# Design review: a nanobody against a Bacteroidota DUF4625 protein

A lone tryptophan sat on a strand of the modelled binding site, among hydrophobic side chains and loops bearing acidic residues. The site belonged to a DUF4625 domain-containing protein from a Bacteroidota bacterium, and the binder was a nanobody (VHH) of 113 residues. Every structure and binding effect described here was predicted by computation, not measured.

Target sequence: MKKFIPLISILTIIAFSCAKDQKATIRFCDFISLNEPCIGESTEFPVKSKVWVLLKLNTPSNGETITGNLYALNGNKKVFIGAQDFKLDPGESYAIDYMVFNDRGEFMVEFINEEGNSLVKKRIKIL

Starting nanobody: QVQLQESGGGLVQAGGSLRLSCAASGNINTIYRLGWYRQAPGKEREFVAAINGVFGPAYADSVKGRFTISRDNAKNTVYLQMNSLKPEDTAVYYCASNNKDYWGQGTQVTVSS

Predicted structure:
């Protein structure tokens, strides 16, 4: 009997290709140090807590500024609420800083380059 | 309140090697990144290498393959092994913590031709 390629395999390929089209990754952590990498990695955090944001670029920086735009999500609408610059030196491929969210809700962090191109975006829930 | 102290600089002939050290003290548990920077006379300070707890080491293109950053897990010290040194590597080398919040005083590296 000949086996057919399952539809799940096709969906897996598409999802893998979409993930490879991202130009960066975001991780959110409770705590970070040289000895204690990304502790408490999550997408949900308490209001007014320090949320460490780890940005990894797929290609090293040219020394351009990378901006983290913050949006509040309300149903299908997103509302810009602020921005935070993540500085990288030429040749660096990662940046680490923290954010503090003063309001509960669902938010999106989107990193853009100086040309306005979206590099990566990730949702975060503040409880 | 982090204090950083560089050491290991000196005079070396082109093609030679040096090993720099950056010793950290104070609130060391707040350190998540240590980076090496250098500044030659009349030039802007430039990135050399960095190490952190999450990602692998990063290097400027001008030093890749010649310089290696490392950390002793038991010590609050980061090292920069500099091999195949060139006259253009001549600079004061600085260690900086995190997003360049704290800096050492620097150590002079001079590479003669």
């Amino acid at each position: 009997m000949k086996k057919f390629i399952p539809l799940i395999s096709i969906l897996t390929i598409i999802a893998f290709s979409c993930a490879k089209d991202q130009k960066a990754t975001i991780r959110f952590c409770d705590f970070i140090s040289l000895n204690e990498p990304c502790i408490g990695e999550s997408t949900e955090f308490p209001v007014k807590s320090k949320v460490w944001v780890l940005l990894k670029l797929n290609t090293p920086s040219n020394g351009e500024t990378i901006t983290g735009n913050l949006y509040a999500l309300n149903g299908n609408k997103k509302v810009f609420i602020g921005a935070q610059d993540f500085k990288l030196d030429p040749g660096e491929s990662y940046a680490i800083d923290y954010m503090v969210f003063n309001d509960r809700g669902e938010f999106m962090v989107e990193f853009i380059n100086e040309e306005g191109n979206s590099l990566v975006k990730k949702r975060i829930k503040i409880l | 309140q982090v204090q950083l102290q560089e050491s290991g600089g000196g005079l070396v002939q082109a093609g030679g090697s040096l090993r720099l050290s950056c010793a950290a003290s104070g609130n060391i548990n707040t350190i998540y990144r240590l980076g090496w920077y250098r500044q030659a006379p009349g030039k802007e300070r430039e990135f050399v290498a960095a190490i952190n707890g999450v990602f692998g080491p990063a290097y400027a293109d001008s030093v890749k393959g010649r310089f290696t950053i490392s950390r002793d897990n038991a010590k609050n010290t980061v090292y920069l092994q500099m091999n195949s040194l060139k006259p253009e590597d001549t600079a004061v080398y600085y260690c900086a913590s995190n997003n360049k919040d704290y800096w050492g005083q620097g150590t002079q590296v001079t590479v003669s031709s």

Numbering runs sequentially along each chain and follows no antibody scheme. Each trial mutated the best design so far, called the parent, and was compared with it.

## Trial 1: G53P

The binder's G53, in CDR2, only grazed target S33, L34 and P37. In the model, G53P appeared to leave the nanobody no better or worse at binding. The proline rested against target L34 and P37, while the binder's N52 lost its hydrogen bond to target Y94. The gain and the loss may have cancelled, and the parent was kept.

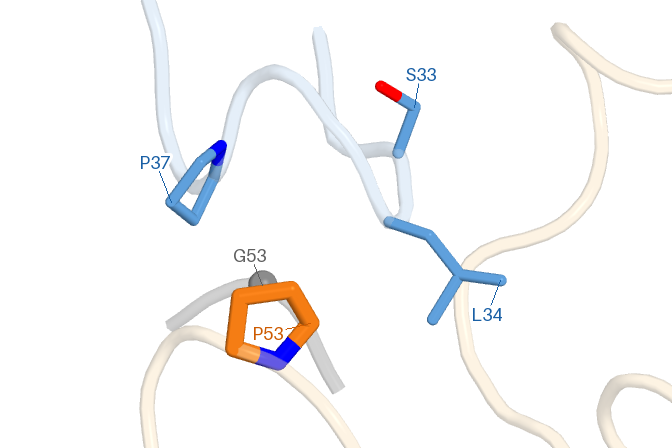
G53P beside target S33, L34 and P37, with the old side chain in gray, the new one in orange and target residues in blue. Throughout, dashed lines are the polar contacts of just the one model drawn; a bond that most other predictions lack is treated as absent in the text.

## Trial 2: Y32L

The binder's Y32, in CDR1, lay against target I32, S33, W52 and I96, a largely hydrophobic patch that included the tryptophan. The Y32L mutation was predicted to hurt binding severely and was dropped. No reliable complex emerged, so the leucine's contacts were unknown. A branched side chain probably could not cover this patch as a broad, flat ring did.

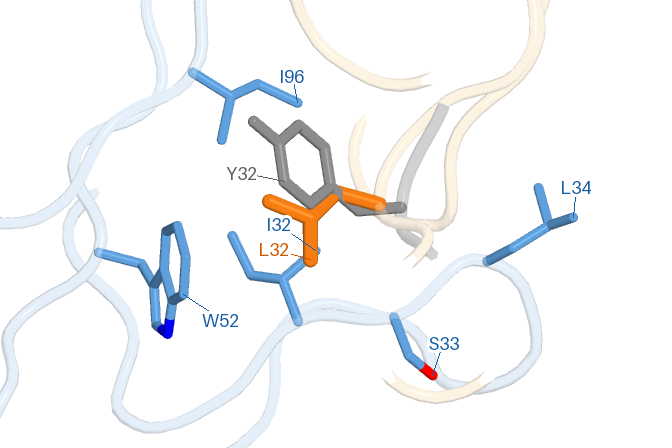
Y32L with target I32, S33, L34, W52 and I96.

## Trial 3: I28T

The binder's I28, also in CDR1, had no persistent contact with the target. The I28T variant was predicted to bind about as well as the parent, which stayed. Threonine found no steady partner either, consistent with a position outside the interface. The hydrogen bond from binder N52 to target Y94 disappeared again, at no evident cost.

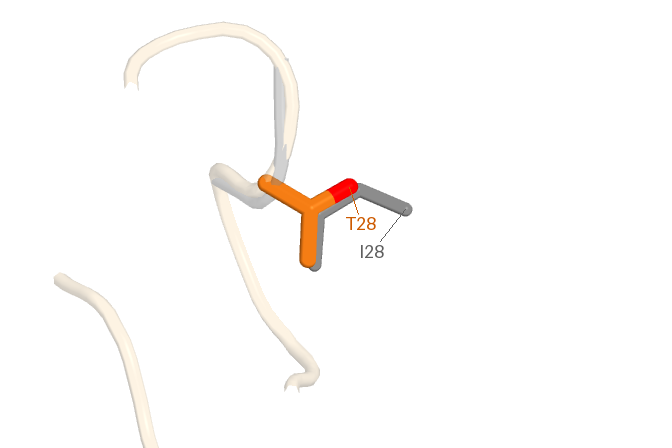
I28T, with no target residue near enough to be drawn.

## Trial 4: Y59Q

The binder's Y59, in CDR2, just brushed target G91. The modelled complex with the Y59Q variant held about as tightly as the parent's, and the mutation was not adopted. Glutamine made the same glancing contact, suggesting that the aromatic ring had contributed little at this edge of the site.

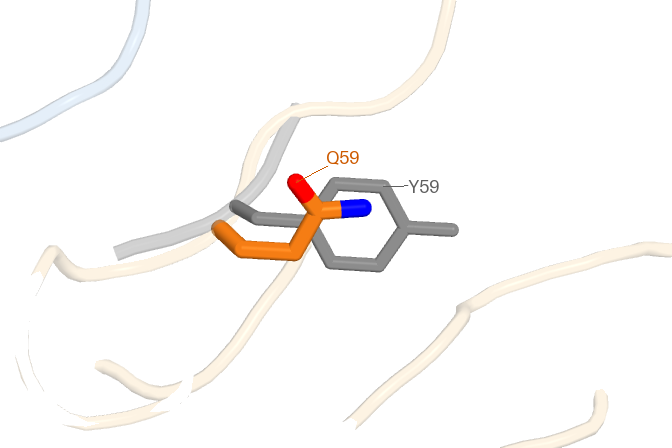
Y59Q, with no target residue within drawing distance.

## Trial 5: K100R

The binder's K100, in CDR3, formed a salt bridge with target D89. In the model, K100R appeared to make the nanobody better at binding, and the variant became the parent.

Arginine paired with both D89 and E92 of the target, and the neighbouring binder residue N99 gained a hydrogen bond to target D97. The charge was unchanged, so the benefit probably came from geometry. Arginine's wide guanidinium group offers hydrogen bonds in several directions, which suits a loop presenting two carboxylates.

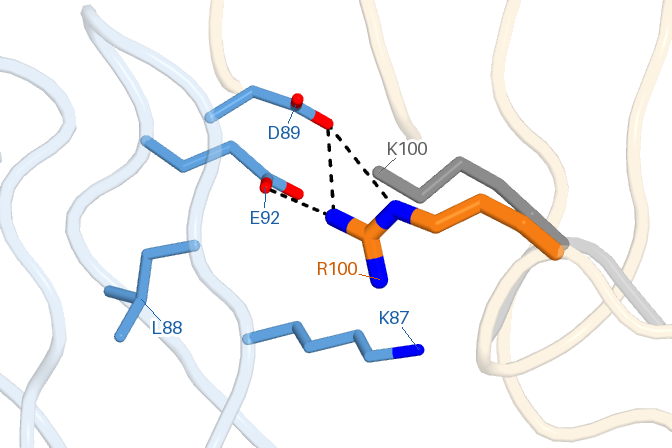
K100R with target K87, L88, D89 and E92.

## Trial 6: G56V and A58N

In the binder's CDR2, G56 skimmed target Y94 and A58 sat against target E92. Together, G56V and A58N were predicted to hurt binding, and neither was carried forward.

Valine settled on target Y94, and asparagine on target G91 and E92. The binder's F55 left target L54, K56 and Y94 for target L34 and P37, while binder V54 picked up target Y94. This rearrangement may have cost more than the new contacts returned, though the loss could not be assigned to either mutation.

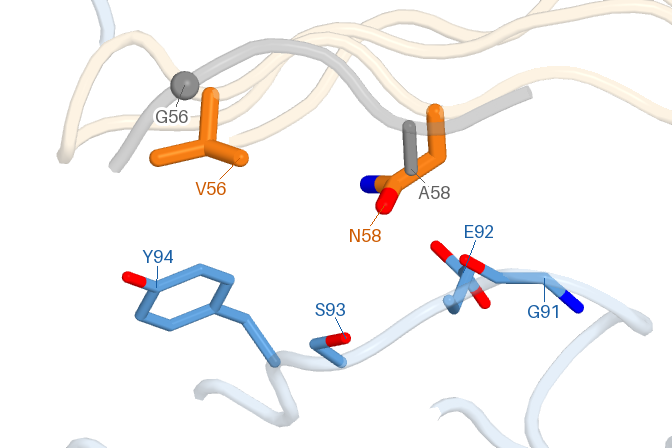
G56V and A58N with target G91, E92, S93 and Y94.

## Trial 7: N52Y

In this parent, the binder's N52 in CDR2 rested on target I96. The prediction for the N52Y variant was that it bound far better, and it became the parent, carrying K100R with it.

The tyrosine lay against target E92 and Y94 and formed a hydrogen bond with E92. Elsewhere, binder V54 lost contact with target L54, and binder F55 with target K56. Tyrosine probably outweighed those losses by serving both halves of a mixed surface, with a ring for the aromatic neighbour and a hydroxyl for the acidic one.

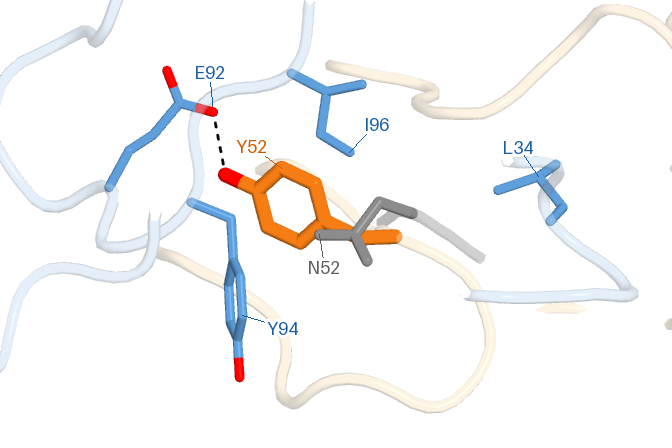
N52Y with target L34, E92, Y94 and I96.

## Trial 8: Y32I

The binder's Y32 still covered target I32, S33, W52 and I96. The computed complex with the Y32I variant held far less tightly than the parent's, so tyrosine stayed.

Isoleucine reached the three hydrophobic residues but not target S33. Binder Y52 no longer lay against target E92, and binder R71 lost its hydrogen bond to target N35, which binder N73 now touched. As with leucine, hydrophobicity alone seemed insufficient, and the ring may have helped to seat the surrounding interface.

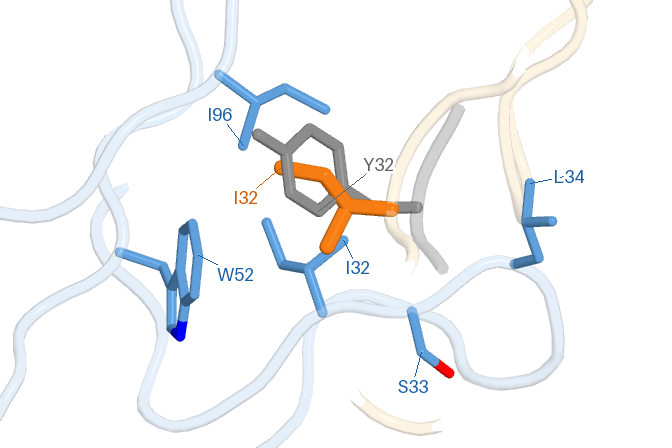
Y32I with target I32, S33, L34, W52 and I96.

## Trial 9: N99L

The binder's N99, in CDR3, made a hydrogen bond to the backbone of target I96. In the model, N99L appeared to leave the nanobody far worse at binding, and it was discarded. The variant could not be placed on the target with confidence. Leucine is close to asparagine in size but has no polar group in its side chain, so it probably left part of the target's strand backbone without a partner.

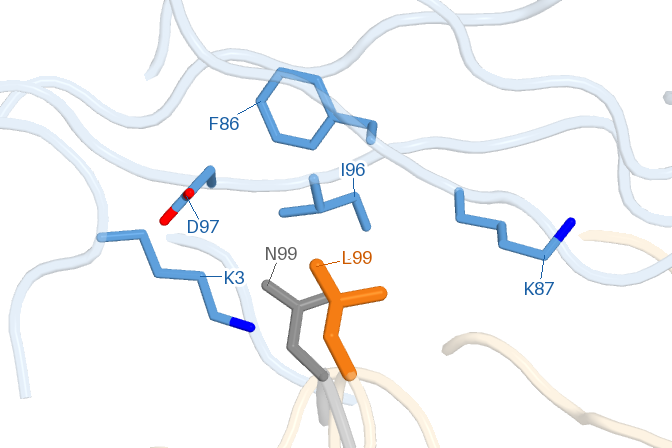
N99L with target K3, F86, K87, I96 and D97.

## Trial 10: R33K and A50L

The binder's R33, in CDR1, formed salt bridges with target D89 and E92, while its A50, in CDR2, scarcely reached E92. Combining R33K with A50L was predicted to hurt binding badly, and the parent stood.

There was no dependable structure from which to read contacts. Lysine may have failed to span both carboxylates, or leucine may have crowded the space beside target E92. Neither mutation was tried alone, so both explanations remained open.

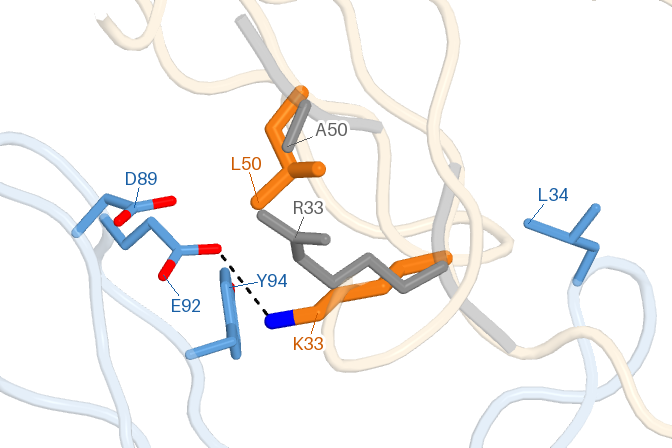
R33K and A50L with target L34, D89, E92 and Y94.

## Trial 11: Y52G

The binder's Y52 lay against target E92 and Y94, with a hydrogen bond to the former. The Y52G variant was expected to bind far worse, and tyrosine was retained.

Glycine made only a faint contact with target L34. Binder V54 replaced binder F55 against target L54, binder R100 lost contact with target K87, and binder R71 gained a hydrogen bond to the backbone of target L34. These adjustments apparently could not replace the ring and hydroxyl, in agreement with the earlier gain from N52Y.

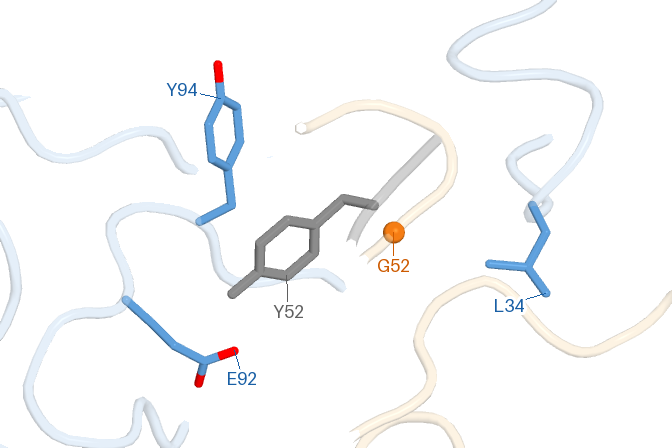
Y52G with target L34, E92 and Y94.

## Trial 12: N29S

The binder's N29, in CDR1, lay at the fringe of target F31 and S33. The modelled complex with the N29S variant held about as tightly as the parent's, so the parent remained. Serine kept the same marginal contacts, and the two small polar residues seemed interchangeable here.

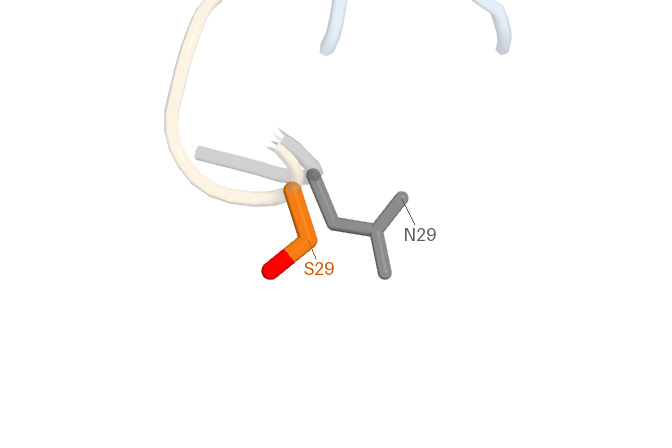
N29S, with no target residue close enough to appear.

## Trial 13: G53D

In this parent, the binder's G53 only brushed target L34. In the model, G53D appeared to make the nanobody far worse at binding, and glycine was kept.

Aspartate lightly touched target S33, L34, N35 and E36, contacts too slight to explain the loss by themselves. Since proline had been tolerated in the starting design, charge was a likelier cause than size. The carboxylate may have been repelled by target E36 or shielded from water without a partner.

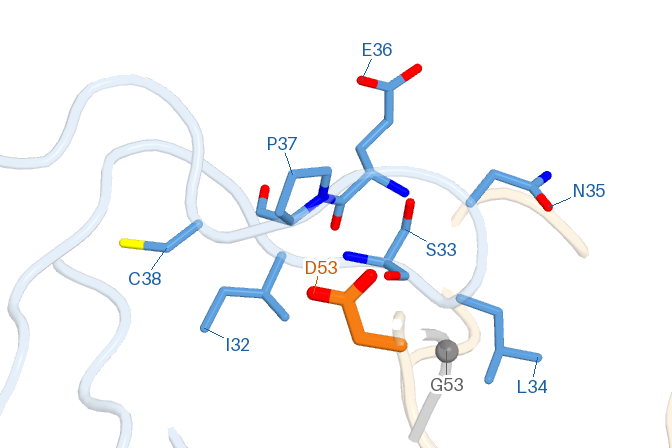
G53D beside the target stretch from I32 to C38, including E36.

## Trial 14: Y32F and F55L

The binder's Y32 covered target I32, S33, W52 and I96, and its F55, in CDR2, lay against target P37, L54 and Y94. With Y32F and F55L together, the complex was predicted to hold more tightly, and this variant became the parent.

Both new side chains kept their predecessors' partners, so the contacts did not explain the gain, and neither mutation could be credited alone. Phenylalanine kept the ring and shed a hydroxyl, which may have suited the hydrophobic patch. Leucine may have fitted its own patch more compactly.

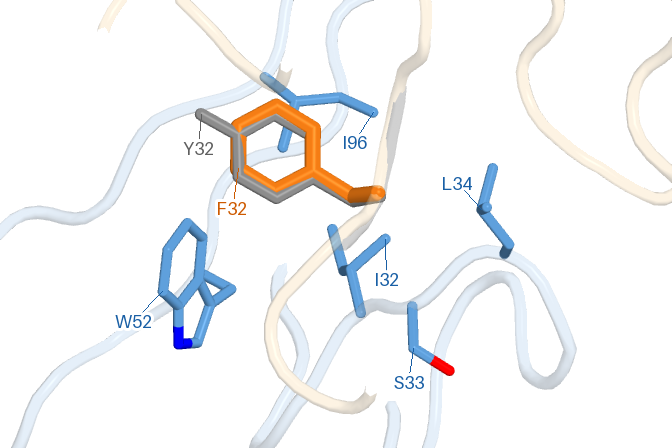
Y32F with target I32, S33, L34, W52 and I96.

## Trial 15: L34N and L55I

The binder's L34, in CDR1, grazed the target's own L34, while binder L55 rested on target P37, L54 and Y94. The pair L34N and L55I was predicted to hurt binding and was set aside.

Both positions kept their partners. Elsewhere, binder F32 lost target S33, the hydrogen bond to target N35 passed from binder R71 to binder N73, and binder V54 formed a backbone hydrogen bond with target L34. A polar residue at a normally inward-facing position may have unsettled CDR1, or isoleucine's branching may have shifted CDR2. The trial did not separate the two.

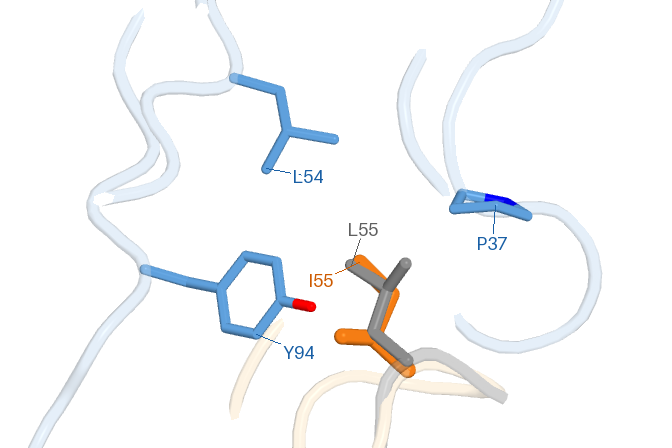
L55I with target P37, L54 and Y94.

## Trial 16: F32M and A58Y

The binder's F32 lay on target I32, S33, W52 and I96, and its A58 sat against target E92. The variant with F32M and A58Y was computed to bind far worse, and the parent was kept.

No trustworthy placement was found. Losing the ring would fit the earlier results with leucine and isoleucine, but a bulky tyrosine beside target E92 could also have been responsible.

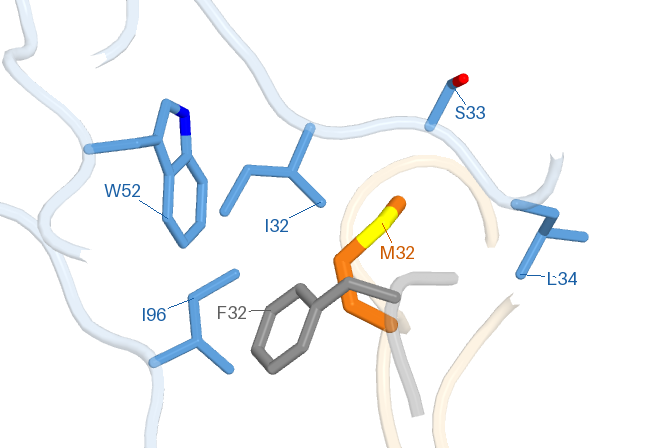
F32M with target I32, S33, L34, W52 and I96.

## The resulting design: Y32F, N52Y, F55L and K100R

The best design came from trial 14. It was predicted to bind far better than the starting nanobody, and its interface was modelled with confidence.

Final nanobody: QVQLQESGGGLVQAGGSLRLSCAASGNINTIFRLGWYRQAPGKEREFVAAIYGVLGPAYADSVKGRFTISRDNAKNTVYLQMNSLKPEDTAVYYCASNNRDYWGQGTQVTVSS

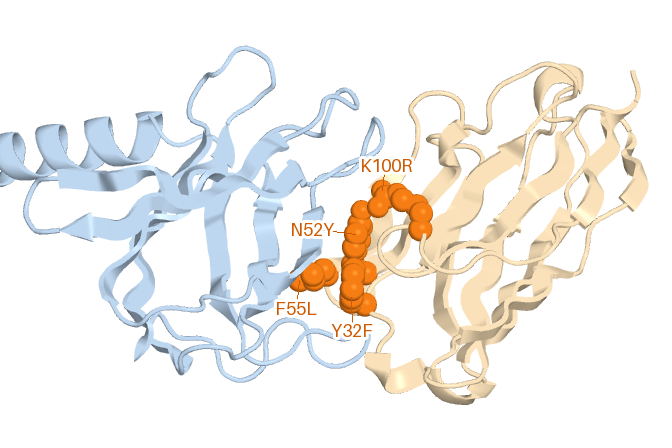
The whole final complex, with the target in pale blue, the binder in pale orange and the side chains that differ from the start as orange spheres.

## What this target wanted from a binder

The predictions favored an aromatic ring at binder position 32, over target I32, S33, W52 and I96, and a tyrosine at position 52, against target E92 and Y94. At the acidic loop they favored arginine over lysine at binder position 100, which joined binder R33 in bridging target D89 and E92. Binder position 99 appeared to need a polar side chain, such as asparagine, able to bond with the backbone of target I96.

Around these, the best model placed the binder's hydrophobic V54 and L55 on target P37, with L55 also reaching target L54 and Y94. Binder I31 paired its backbone with target L34, framework residues Y37 and F47 met the acidic loop, and framework R71 bonded to target N35. Of these supporting positions, only 55 was varied.

The predictions argued against aliphatic residues at binder position 32, glycine at 52, aspartate at 53 and leucine at 99. Larger side chains at 50, 56 and 58, lysine at 33, asparagine at 34 and isoleucine at 55 fared poorly but were tried only in pairs, so they remained suspects. The single substitutions at 28, 29 and 59 made little predicted difference.